A nanobody on the helical face of an LprI domain

The surface this nanobody covers is mostly helical, with a hydrophobic patch of alanine, leucine and methionine beside a stretch rich in arginine, glutamine and lysine. It belongs to a lysozyme inhibitor LprI N-terminal domain-containing protein from Cupriavidus. All structures and outcomes here are computed, not measured.

The target sequence is: MTRIVRIALHTLASASLMFLSTAHATDIDCDPSATAANATQAQRLICESALFSMGYQRIYADQQRLLKARAITDADIAAFRKKRDRCDSASCLDTVFREWNAFASRARVP

The starting nanobody is: EVQLVESGGGLVQPGGSLRLSCAASGFTGSIEGMGWFRQAPGQEREFVALIIWSSGRTDYSDSAKGRFTISRDNAKNTVYLQMNSLKPEDTGVYFCAAAVRSPDGSGSSSKLYWGQGTQVTVSS

Numbering is sequential along each chain, with no antibody scheme. At the start, the binder's CDR loops gather around target A50, L51 and M54, while its framework acids D59, E46, E44 and D62 pair with target R58, R65, K68 and R108. Each mutant is built on the baseline, the best design so far, and compared with it.

Is the interaction likely to be reinforced by S109->T, at a CDR3 serine with no stable target contact? No, it is likely left about as is, and the baseline stays. The binder shifts and T109 meets target C47, but contacts lost at target L51 may offset the gain.

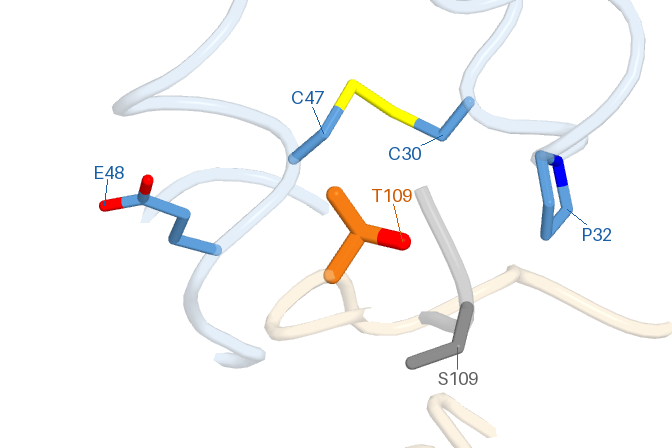
S109->T near target C30, P32, C47 and E48, with the old side chain gray, the new one orange and target residues blue. Dashes in these pictures mark polar contacts in a single prediction; the discussion ignores those that don't recur across predictions.

How does predicted binding shift, if at all, with L112->S, where the CDR3 leucine rests against target S53 and M54? It shifts far downward. No reliable pose emerges, perhaps because serine is too small to replace that packing.

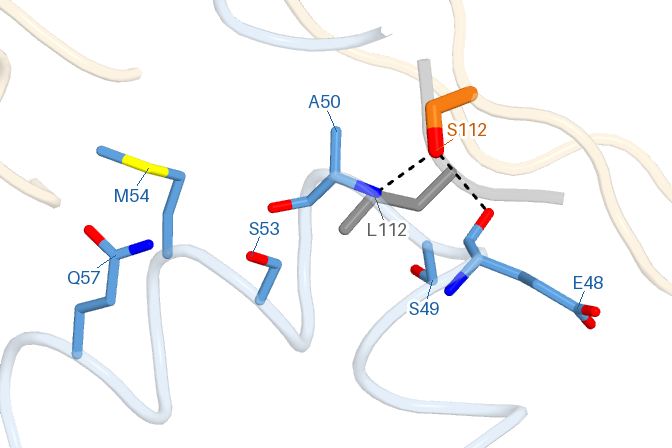
L112->S with target residues including S53, M54 and Q57.

Could S102->V, at a CDR3 serine that makes no lasting contact, boost predicted binding? Yes, by a large margin, and this becomes the baseline. Valine makes no lasting contact either, but binder S110 gains a hydrogen bond to the backbone of target A50. The branched side chain may help by restricting the loop's shape.

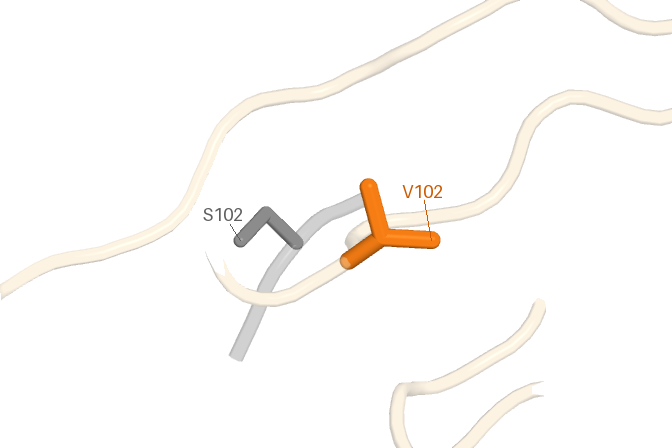
S102->V, with no target residue close enough to draw.

Compare S109->T, again replacing a serine without a stable contact, with this new baseline: which is predicted to bind more tightly? The baseline is. This time threonine finds no steady partner, and the contacts don't explain the drop.

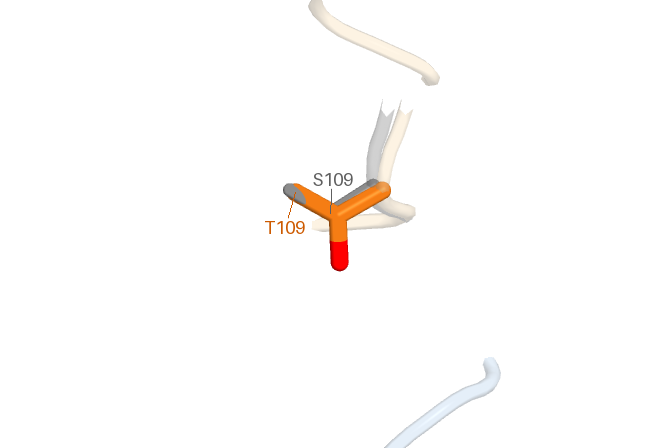
S109->T, with the old binder laid onto the new pose and no target residue in range.

Is the interaction likely to be strengthened by I52->V, where the CDR2 isoleucine leans on target L51? No, it is likely much weakened. Valine, one carbon smaller, only grazes L51, which suggests that reach matters here.

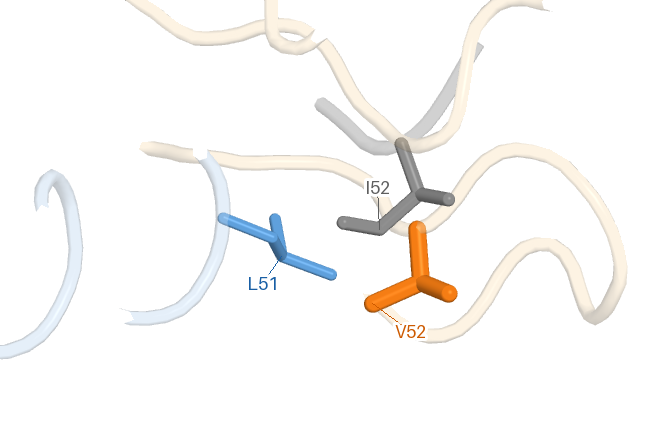
I52->V beside target L51.

What happens to predicted binding with G33->N, at a CDR1 glycine that just brushes target L51 and M54? It falls sharply. The mutant cannot be placed with confidence, possibly because there is little room for a side chain so near the hydrophobic patch.

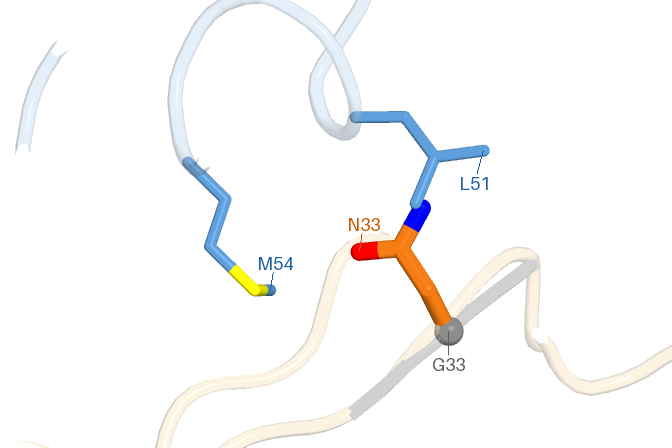
G33->N laid onto the earlier pose, near target L51 and M54.

Could E32->L, replacing a CDR1 glutamate that lies against target L51, raise predicted affinity? No, it likely reduces it greatly. Leucine against leucine sounds like a natural match, yet no dependable pose results. The acid may supply something that the packing contact doesn't reveal.

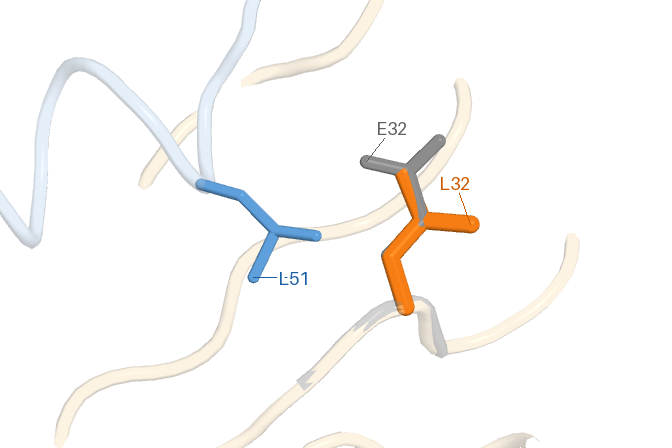
E32->L laid onto the earlier pose, beside target L51.

Which is expected to bind more tightly, the baseline or E32->K, which reverses the charge of that same glutamate on target L51? The baseline, by far. Again the pose is uncertain. Lysine is long and polar too, so those properties alone seem insufficient.

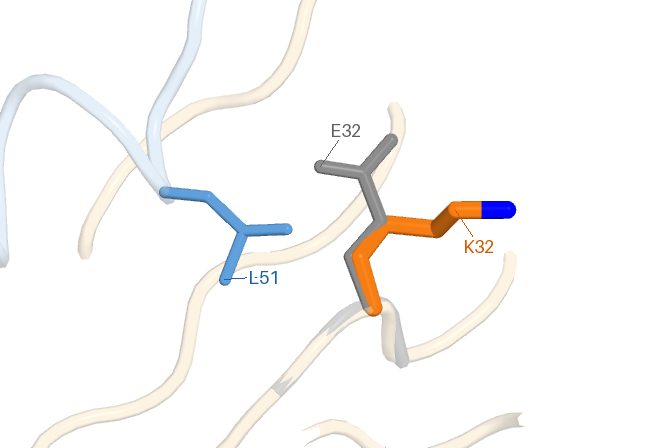
E32->K laid onto the earlier pose, beside target L51.

Is the interaction likely to be reinforced by E32->D, which shortens the acid touching target L51? No, it likely stays about the same, so glutamate remains. In a shifted pose, D32 contacts target S49 and A50 and hydrogen-bonds to the A50 backbone, while binder D62 loses its salt bridge to target R108. Of the three replacements only the acid is tolerated, which points to negative charge as the useful feature.

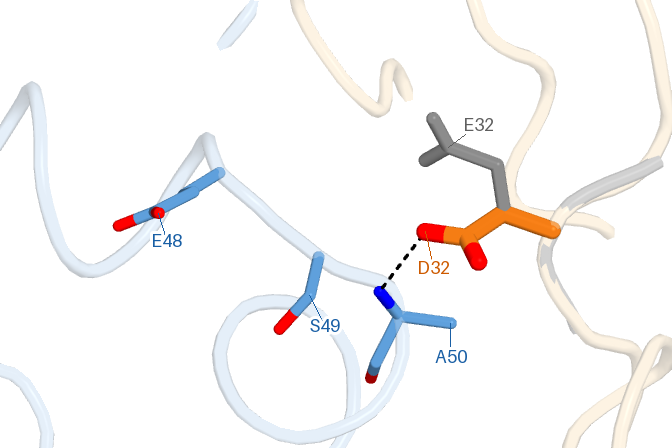
E32->D near target E48, S49 and A50, with the old binder laid onto the new pose.

How does predicted binding move, if at all, with P103->Y, at a CDR3 proline lacking a steady target contact? It moves upward, and the mutation joins S102->V in the baseline. Tyrosine also lacks a steady partner, so the contacts leave the gain unexplained.

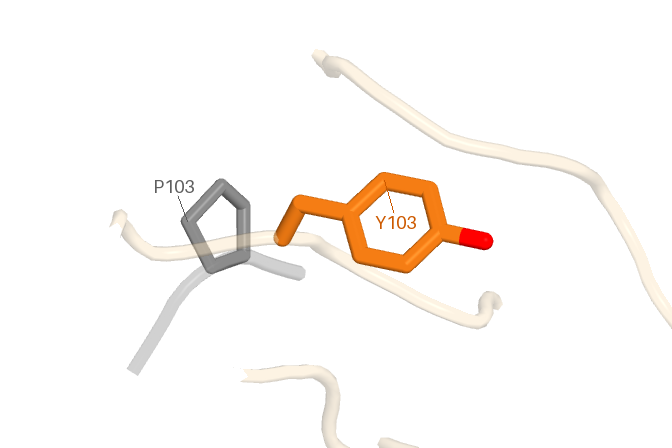
P103->Y, with no target residue close enough to draw.

Could E32->L boost predicted binding on this baseline, where the glutamate still touches target L51? No, it likely cuts binding severely. Once more there is no trustworthy pose, consistent with a preference for an acid.

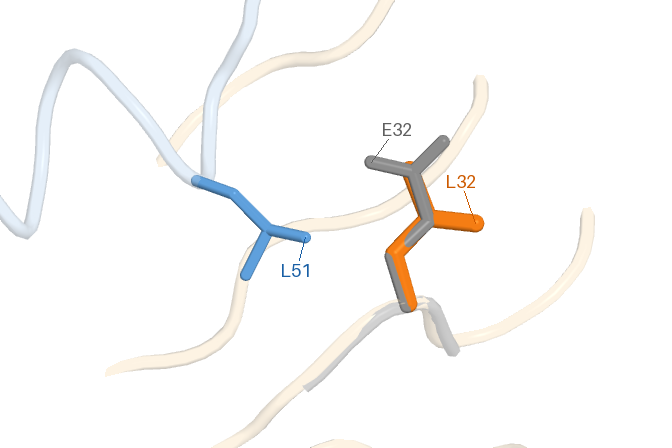
E32->L overlaid on the earlier design's pose, with target L51.

Compare I52->V, trimming the isoleucine on target L51, with the current baseline: which is expected to hold more tightly? The baseline is. Valine has no stable target contact, and a hydrogen bond gained between binder R45 and target Q57 apparently doesn't compensate.

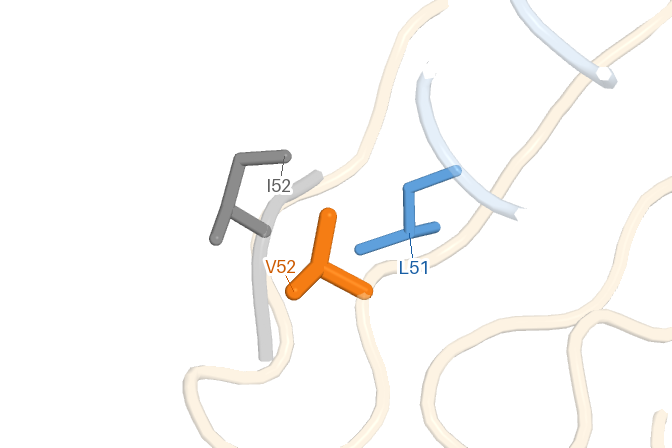
I52->V with target L51.

Is the interaction likely to be reinforced by D104->S + L112->T, where the CDR3 aspartate has no steady contact and the leucine sits on target S53 and M54? Yes, likely reinforced, and both mutations enter the baseline. S104 now touches target P32, and T112 lies against target Q57. The pose shifts: binder F37, I52 and A99 gain contacts with target A61, A50 and M54 respectively, while binder E32 and A99 leave L51 and F37 leaves M54.

Threonine has a methyl group that serine lacks, which may preserve enough packing at position 112. Because the mutations arrive together, though, neither can take the credit alone.

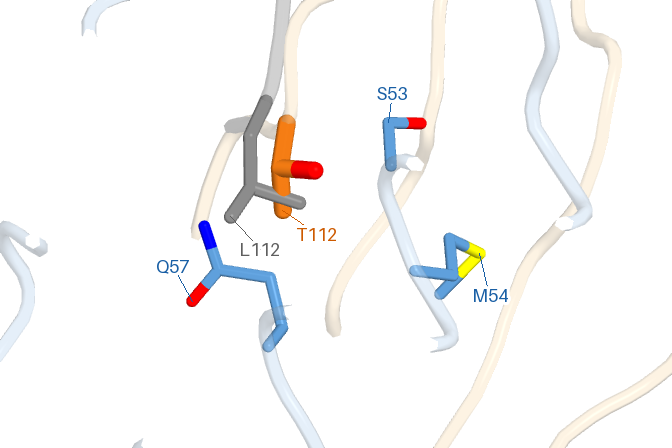
L112->T near target S53, M54 and Q57, with the old binder laid onto the new pose.

How does predicted binding respond to R101->N + S104->L, where the CDR3 arginine hydrogen-bonds to the backbone of target E48 and the serine touches target P32? It drops steeply. L104 still touches P32, but N101 has no stable contact, and the shifted pose loses the salt bridge from binder E46 to target R65. Losing arginine's reach is a plausible cause, though leucine's bulk could also contribute.

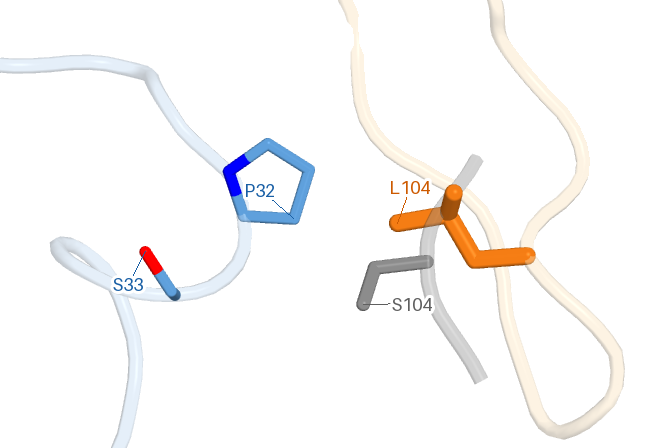
S104->L near target P32 and S33.

Could L50->Y, at a CDR2 leucine resting on target M54, boost predicted affinity? No, it likely stays about level, and leucine is kept. Tyrosine holds the M54 contact, and binder R57 picks up target L51. The site seems to accept either large side chain.

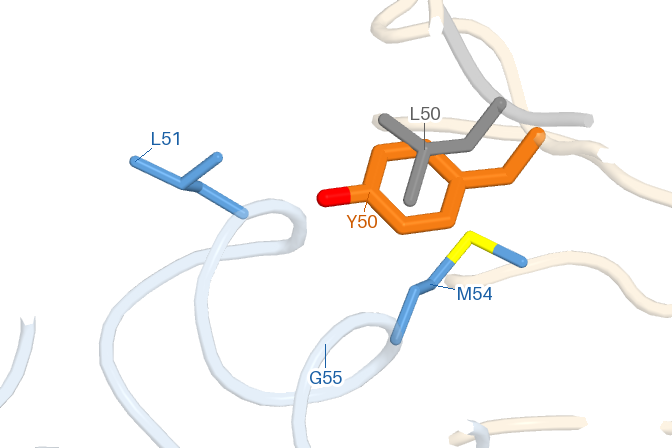
L50->Y near target L51, M54 and G55.

Which is predicted to bind more tightly, the baseline or Y103->F, at a tyrosine that now grazes target P32? Neither, as they look about equivalent, so tyrosine stays. Phenylalanine touches P32 just as lightly, suggesting that the hydroxyl adds little.

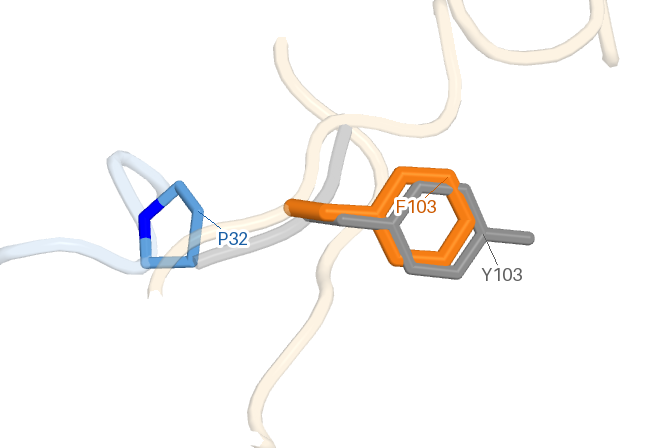
Y103->F beside target P32.

Is the interaction likely to be strengthened by T112->Y, where the threonine lies against target Q57? No, it is likely badly undermined. Tyrosine reaches both target M54 and Q57, but binder W114 loses Q57. Binder S110 also loses its side-chain hydrogen bonds to target A50 and S53, although its backbone gains one to S53. The large ring probably disturbs its neighbours.

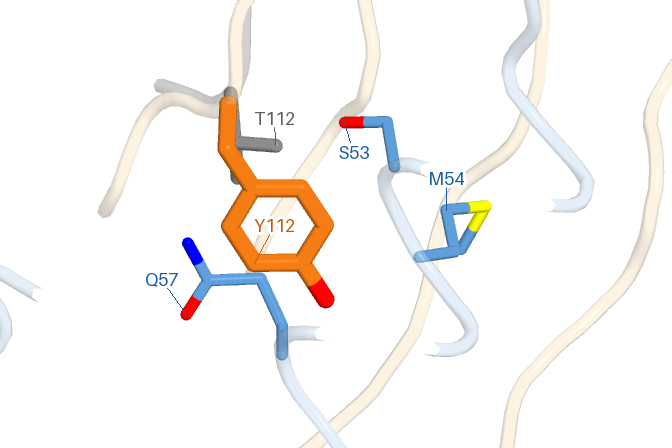
T112->Y near target S53, M54 and Q57.

The best design overall carries S102->V + P103->Y + D104->S + L112->T. It is predicted to bind far better than the start, with a confidently modelled interface.

Its sequence is: EVQLVESGGGLVQPGGSLRLSCAASGFTGSIEGMGWFRQAPGQEREFVALIIWSSGRTDYSDSAKGRFTISRDNAKNTVYLQMNSLKPEDTGVYFCAAAVRVYSGSGSSSKTYWGQGTQVTVSS

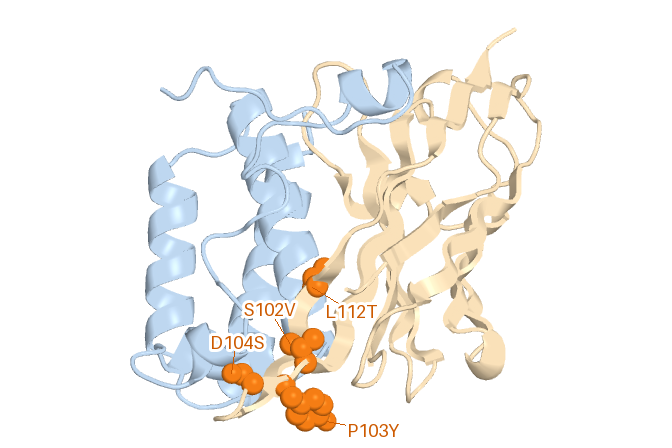
The final complex, with the target pale blue, the binder pale orange and the side chains that differ from the start as orange spheres.

On this target, the predictions favor framework acids facing the basic stretch, with binder D59 on target R58 and binder E46 on target R65. Aromatics fill in alongside: binder F37, F47 and W114 together cover target H24, Q57, R58 and A61. Over target A50 and M54, the favored design has hydrophobic side chains, namely leucine or tyrosine at binder position 50, isoleucine at 52 and alanine at 99.

In CDR3, it uses R101, S109 and S110 to hydrogen-bond to the target backbone, and K111 to pair with target D31. Binder V102 and S104 sit against target P32, with tyrosine or phenylalanine between them, and position 112 suits a medium-sized side chain such as threonine or leucine.

The predictions disfavor serine or tyrosine at binder position 112, valine at 52, asparagine in place of G33, and asparagine at 101 combined with leucine at 104. They also favor keeping an acid at binder position 32 over leucine or lysine, although that preference comes from poses in which it still touches the target.